The target is the pyocin activator protein PrtN from Xanthomonadales, or possibly one domain of it.

Target sequence: MDQTRESALKARYGELLSLADLAGVLRYPSVQAIQKARLRGALGLPMFQIPGRRGWLATARAVATYLEDLDTKSNRAMATDEFR

Starting nanobody, numbered sequentially along the chain: EVQLVESGGGVVQPGGSLRLSCVASRIISNIDVLAWYRQTPGNQRDWLATIVSEDLKYYADSVKGRFTVSRDNAKNTVYLQMNSLRPEDTALYYCRDLRRQYWGQGTLVTVSS

Structure prediction before any mutation:
């Protein structure tokens, strides 16, 4: 499951995704919106910078893992029923 | 607990070669993005190289053509191959996990005749 999602992300974005790429993947309305989430610690996705390259980056593997964790949380929430 | 361990430092003559290793502990199930740095006394750590995968590597201009970074995922290890060493390469060498922001404790490289 992780490998399939990771492979799809790599095919589209390469090994590294930018904040702009992630805004699309995570359905943020803008780069500024996802940057705000990152700065306040709400994003929860490990990001880093590489010296000599501008901008924040995440690996396709980290993004795939992050999306899988969101799916797991969503499945757990559906199983507990919203009106509990 | 110690998450990254460097090894392979030592004394080597100018023009020589040395291979450093950075091994992740079992707490880090896989090395993701790893960088090498070096430090001389009284100075900040200088970035040398970053490996994302065997197909995606970055090098500082000061070491391009002399240093090569590689990884062995089965051993959870990243290597820094240092060739054509010079006295100015004498430093304490560190690896750093960029995703988790861990540093190793360093391994000393001395290049002198």
């Amino acid at each position: 499951m992780d490998q399939t999602r990771e492979s799809a992300l790599k095919a589209r974005y390469g090994e590294l995704l930018s904040l702009a790429d992630l805004a699309g993947v995570l359905r943020y309305p803008s780069v500024q919106a996802i940057q705000k989430a990152r700065l306040r610690g709400a994003l929860g996705l490990p990001m880093f910078q590489i010296p000599g390259r501008r901008g924040w980056l995440a690996t396709a593997r980290a993004v795939a893992t992050y999306l899988e964790d969101l799916d797991t949380k969503s499945n757990r929430a559906m199983a507990t029923d919203e009106f509990r | 607990e110690v998450q990254l361990v460097e090894s392979g430092g030592g004394v080597v003559q100018p023009g020589g070669s040395l291979r450093l290793s950075c091994v992740a502990s079992r707490i880090i199930s896989n090395i993701d993005v790893l960088a090498w740095y070096r430090q001389t006394p009284g100075n900040q750590r200088d970035w040398l190289a970053t490996i994302v995968s065997e197909d995606l590597k970055y090098y500082a201009d000061s070491v391009k053509g002399r240093f090569t970074v590689s990884r062995d995922n089965a051993k959870n290890t990243v290597y820094l191959q240092m060739n054509s060493l010079r006295p100015e390469d004498t430093a304490l060498y560190y690896c750093r996990d960029l995703r988790r922001q861990y540093w190793g404790q360093g391994t000393l490289v001395t290049v002198s005749s």

Every structure and outcome described here comes from computational prediction, and none is measured.

What happens when the starting nanobody receives p.Asn30Arg in CDR1 and p.Arg99Leu in CDR3?

Predicted binding is improved, and this variant becomes the current lead. Binder Arg99 only grazes target Pro46 and Ala62, whereas leucine settles against Pro46 and Phe48, plausibly a better match for these nonpolar residues. Binder Arg30 touches target Arg61, as asparagine did, but brings two positive charges close. Neither mutation can be credited alone.

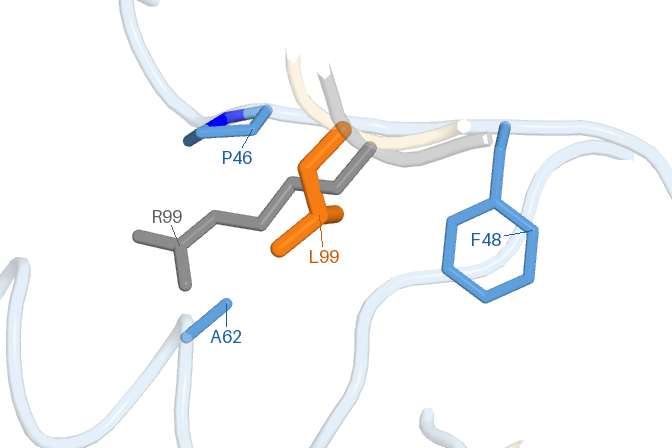
The p.Arg99Leu mutation beside target Pro46, Phe48 and Ala62, with the old side chain gray, the new one orange and target residues blue. In every panel, a dashed line is a polar contact in that particular model; the description keeps to bonds found in a majority of the models.

How does the current lead respond to p.Val33Thr in CDR1 with p.Tyr58Ser in CDR2?

The pair is predicted to be severely damaging and is not kept. No reliable bound arrangement emerges. In the lead, binder Val33 rests against target Phe48, while binder Tyr58 lies against target Ile50 and Arg53 and hydrogen-bonds to the latter. Making valine polar and removing the ring could weaken both patches.

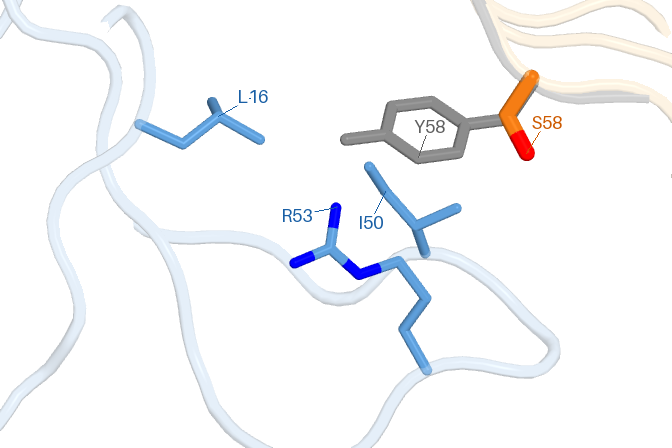
The p.Tyr58Ser mutation, superimposed on the lead's pose, with target Leu16, Ile50 and Arg53.

What about p.Val33Ser together with p.Ser53His in CDR2?

Predicted binding is greatly reduced, so the lead stands. The model cannot place this variant with confidence. Serine offers less nonpolar surface than binder Val33 presents to target Phe48, and bulky histidine may be unable to reproduce the hydrogen bond from binder Ser53 to target Glu15.

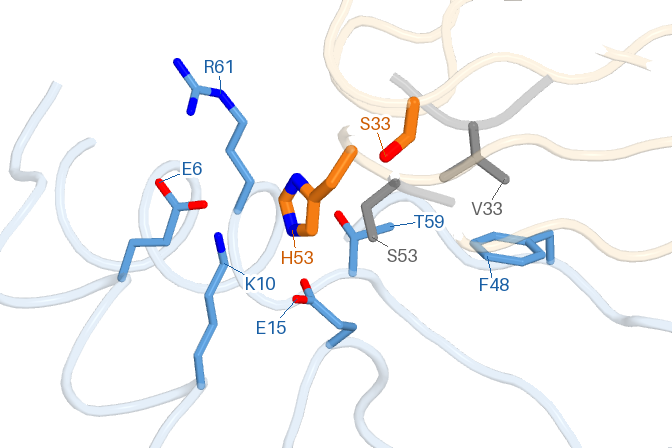
The p.Ser53His and p.Val33Ser mutations with target Glu15, Phe48, Thr59 and Arg61 among the residues drawn.

What follows from p.Arg30Asn combined with p.Tyr58Leu?

This variant is predicted to be damaging and is set aside. The restored binder Asn30 touches target Arg61 without the like charge, and binder Ile31 joins that contact. Binder Leu58 still meets target Ile50 but loses tyrosine's packing and hydrogen bond with target Arg53, a loss that may outweigh any relief of repulsion.

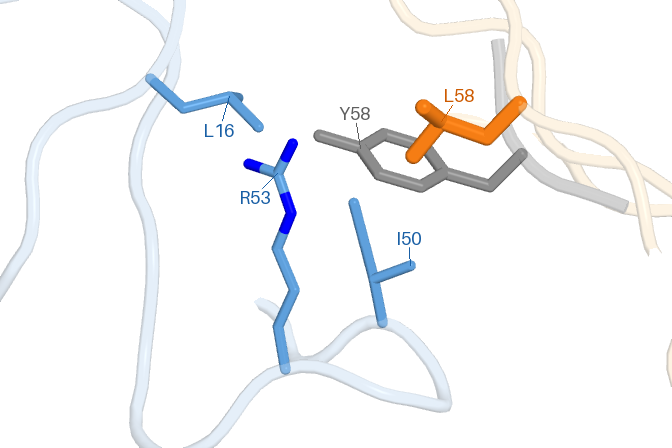
The p.Tyr58Leu mutation with target Leu16, Ile50 and Arg53.

How do p.Leu99Glu and p.Gln101Gly, both in CDR3, fare?

They are predicted to be advantageous, making this variant the current lead. Binder Glu99 keeps leucine's contacts with target Pro46 and Phe48 and adds a hydrogen bond to target Thr59. That bond may help, although binder position 101, which has no lasting target contact before or after, could contribute through loop flexibility.

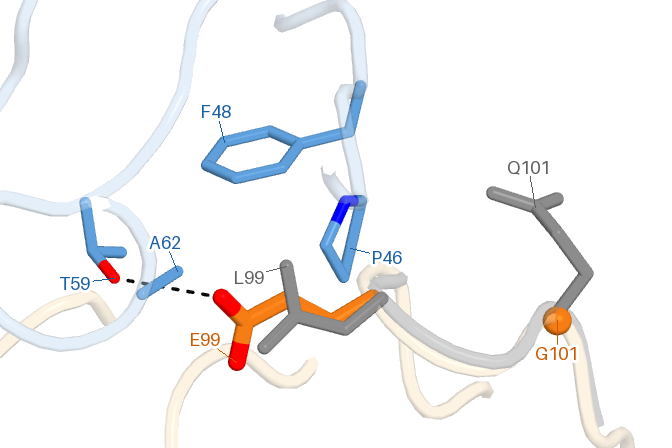
The p.Leu99Glu and p.Gln101Gly mutations with target Pro46, Phe48, Thr59 and Ala62.

What is the effect of p.Arg30Gly with p.Leu98Ile in CDR3?

Predicted binding is reduced, and neither mutation is carried forward. Glycine at binder position 30 removes the like charge near target Arg61 but also gives up the contact. Binder Ile98 meets target Phe48 as leucine does. The missing contact is the visible loss, though isoleucine's different branching may matter too.

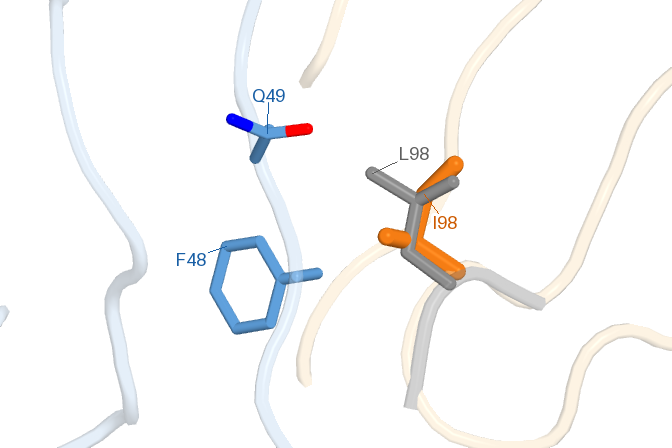
The p.Leu98Ile mutation with target Phe48 and Gln49.

What if p.Tyr58Gly accompanies p.Leu98Phe?

The prediction is that they are highly damaging, and the lead is retained. The variant has no dependable position on the target. Glycine removes the binder side chain that touches target Ile50 and hydrogen-bonds to target Arg53, while a ring at binder position 98 might crowd target Phe48.

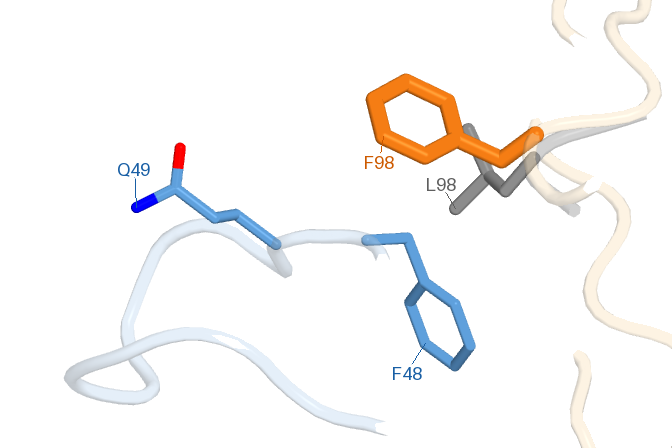
The p.Leu98Phe mutation, superimposed on the lead's pose, with target Phe48 and Gln49.

How does the CDR2 pairing of p.Leu56Ile and p.Tyr58Leu perform?

With predicted binding reduced, it is dropped. Binder Leu56 touches target Glu15 and Leu16, but isoleucine reaches only Glu15. Binder Leu58 keeps target Ile50 without the hydrogen bond to target Arg53. Binder Ser53 also loses its bond to target Glu15, and binder Glu99 leaves target Pro46, suggesting a wider shift.

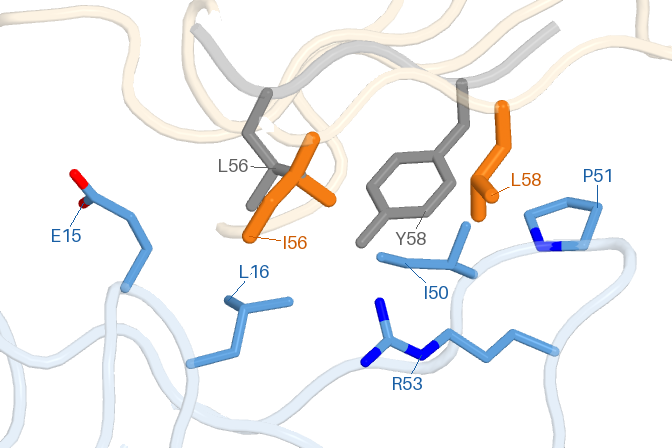
The p.Tyr58Leu and p.Leu56Ile mutations with target Glu15, Leu16, Ile50, Pro51 and Arg53.

What comes of p.Arg30Gln alongside p.Val52Glu in CDR2?

Predicted binding is sharply reduced, and the lead stays. No trustworthy complex is modelled. Binder Val52 normally sits against target Leu16, so glutamate would put a charge on a nonpolar contact, next to acidic target Glu15. That is a plausible cause, but replacing binder Arg30 beside target Arg61 may also count.

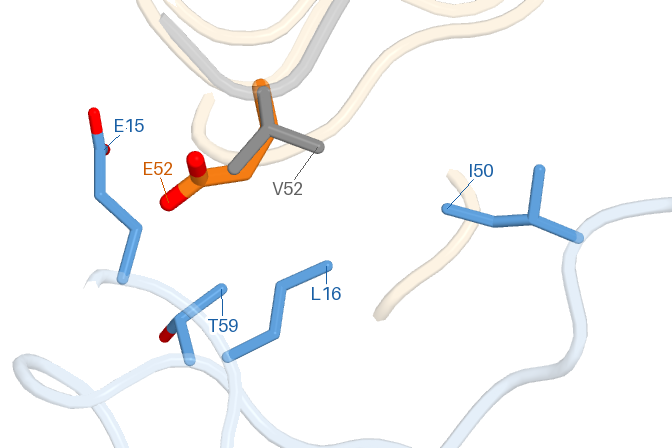
The p.Val52Glu mutation, superimposed on the lead's pose, with target Glu15, Leu16, Ile50 and Thr59.

What do p.Leu98Pro and p.Glu99Ala do together?

The combination is predicted to be advantageous and takes over as the current lead. Binder Pro98 keeps target Phe48, and Ala99 keeps target Pro46 and Phe48. Binder Arg100 now reaches target Pro46, and framework Trp47 replaces binder Thr50 against target Ile50. The hydrogen bonds to target Thr59 and Arg53 both disappear, so neither seems essential. Proline's rigidity and alanine's small size may let the loop fit more snugly.

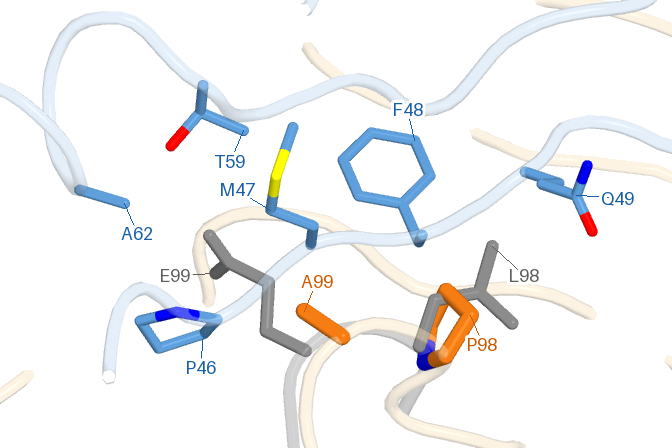
The p.Glu99Ala and p.Leu98Pro mutations with target Pro46, Met47, Phe48, Gln49, Thr59 and Ala62.

How does this lead take p.Val52Leu with p.Pro98Ala?

Predicted binding is much reduced, and the variant is discarded. Binder Leu52 still touches target Leu16, and binder Ala98 still touches target Phe48. However, binder Ser53 loses its hydrogen bond to target Glu15, and binder Ala99 leaves target Pro46. A larger residue in CDR2 or a looser CDR3 could disturb these neighbours.

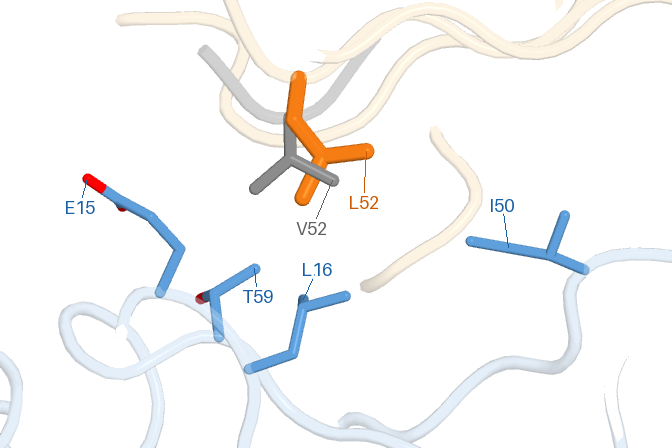
The p.Val52Leu mutation with target Glu15, Leu16, Ile50 and Thr59.

And p.Ala99Met with p.Arg100Ile, side by side in CDR3?

These are predicted to be damaging, leaving the lead unchanged. Binder Met99 meets the same target residues as alanine, Pro46 and Phe48, so its length brings no new partner. Binder Ile100 makes no persistent contact where the longer arginine reaches target Pro46, which may account for the decline.

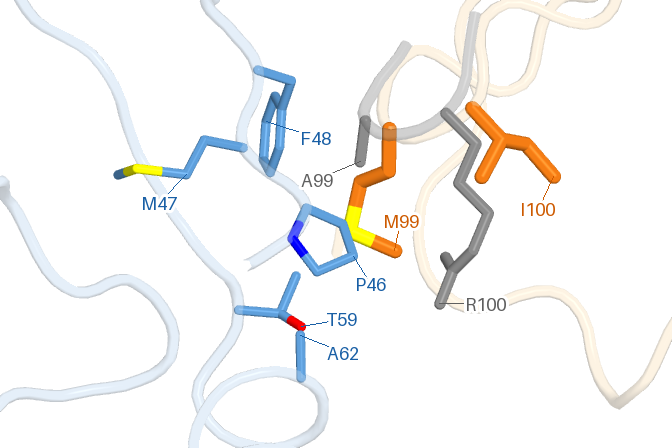
The p.Ala99Met and p.Arg100Ile mutations with target Pro46, Met47, Phe48, Thr59 and Ala62.

Where does the combination of p.Ser53Gly and p.Ala99Glu lead?

Predicted binding is strongly reduced, so it is not adopted. Without the serine hydroxyl, binder position 53 loses target Glu15. Binder Glu99 touches target Pro46 and Phe48 but does not recover its earlier bond to Thr59, and binder Arg100 leaves target Pro46. Binder Tyr58 regains its hydrogen bond to target Arg53, evidently too little to compensate.

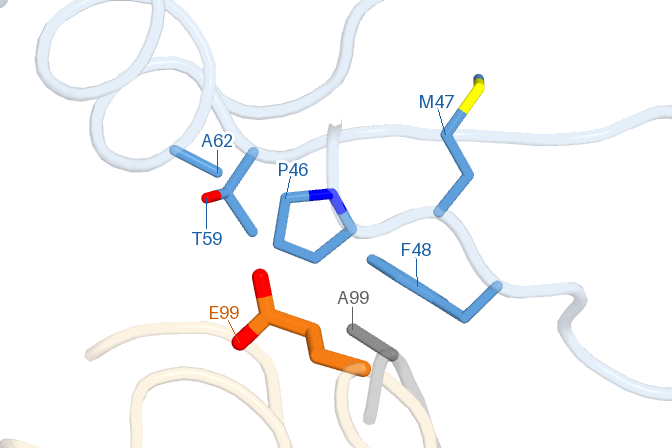
The p.Ala99Glu mutation with target Pro46, Met47, Phe48, Thr59 and Ala62.

What happens when p.Ser53Gly is paired with p.Tyr58Gln?

This variant is predicted to be very damaging, and the lead remains. Binder Gly53 only brushes target Glu15, although binder Glu54 forms a backbone hydrogen bond to it. Binder Gln58 keeps target Arg53 but loses target Ile50, where binder Thr50 replaces Trp47. Binder Ala99 and Arg100 both leave target Pro46, suggesting that changes in CDR2 can unsettle CDR3.

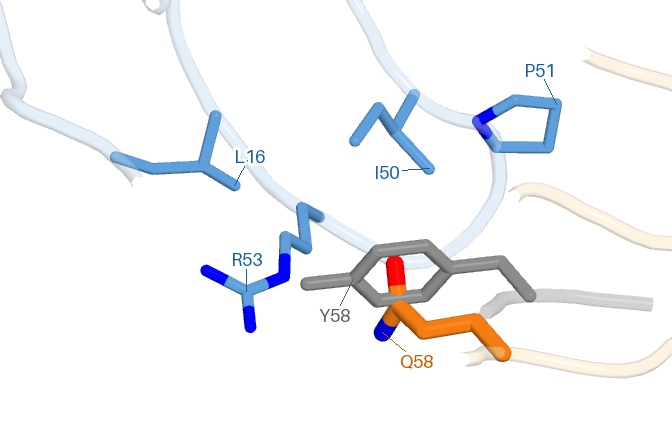
The p.Tyr58Gln mutation with target Leu16, Ile50, Pro51 and Arg53.

How do p.Tyr58Phe and p.Ala99Val compare with the current lead?

Predicted binding is reduced, and both are left behind. Binder Phe58 retains target Ile50 and Arg53 and adds Leu16, while binder Val99 retains target Pro46 and Phe48. Binder Arg100 loses target Pro46, perhaps displaced by its larger neighbour. The contacts explain this result only partly, and the missing tyrosine hydroxyl may also matter.

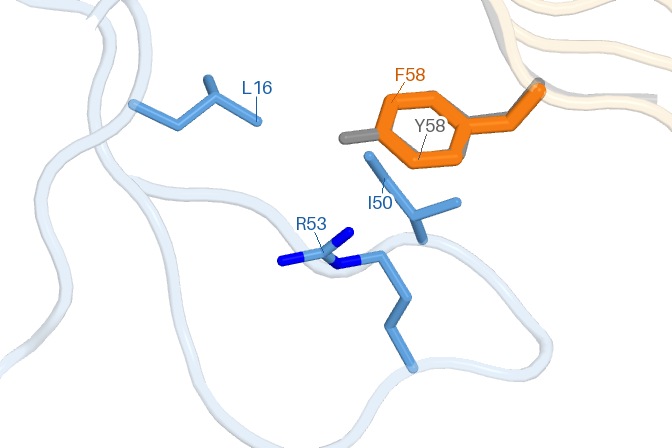
The p.Tyr58Phe mutation with target Leu16, Ile50 and Arg53.

What results from p.Ser53Leu with p.Pro98Leu?

The pair is predicted to be heavily damaging and is not kept. Binder Leu53 lies against target Glu15 and Thr59 but cannot supply serine's hydrogen bond. Binder Leu98 only skims target Phe48, Gln49 and Pro51. Binder Trp47 loses target Ile50, and binder Ala99 loses target Pro46. Leucine serves at position 98 in earlier leads, so its fit probably depends on its surroundings.

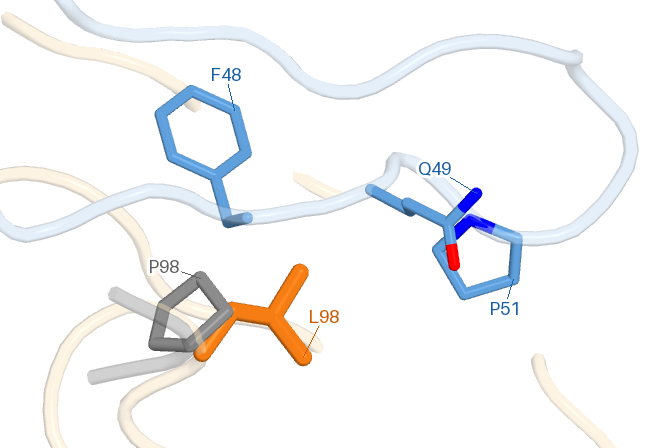
The p.Pro98Leu mutation with target Phe48, Gln49 and Pro51.

Which design comes out best overall?

It is the lead formed by p.Leu98Pro and p.Glu99Ala. Relative to the start it carries p.Asn30Arg, p.Leu98Pro, p.Arg99Ala and p.Gln101Gly. Its predicted binding is greatly improved, and its interface is modelled with confidence.

Final sequence: EVQLVESGGGVVQPGGSLRLSCVASRIISRIDVLAWYRQTPGNQRDWLATIVSEDLKYYADSVKGRFTVSRDNAKNTVYLQMNSLRPEDTALYYCRDPARGYWGQGTLVTVSS

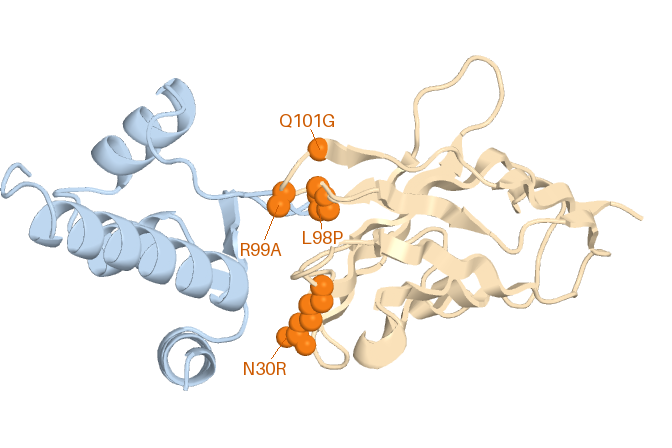
The whole final complex, with the target pale blue, the binder pale orange and side chains that differ from the start shown as orange spheres.

What does this target want from a binder?

The predictions favor nonpolar cover for target Phe48 and Pro46. Binder Val33, Pro98 and Ala99 meet Phe48, while Ala99 and the long Arg100 meet Pro46. Position 99 accepts several kinds of side chain, but the best design pairs a small one with proline at 98.

They also favor the original CDR2: compact, nonpolar Val52 and Leu56 against target Leu16, a small hydrogen-bond donor at binder position 53 for target Glu15, and Tyr58 spanning target Ile50 and Arg53. Framework Trp47 covers target Ile50 and Pro51. Binder Arg30 and Asp32 both touch target Arg61, and the best design accommodates like charges there and between binder Asp55 and target Glu15.

The predictions argue against polar residues at binder position 33, charge or extra bulk at 52, and replacing Ser53 or Tyr58. Because every variant carries two mutations, these preferences are inferred from patterns across variants, and no single mutation's effect is established.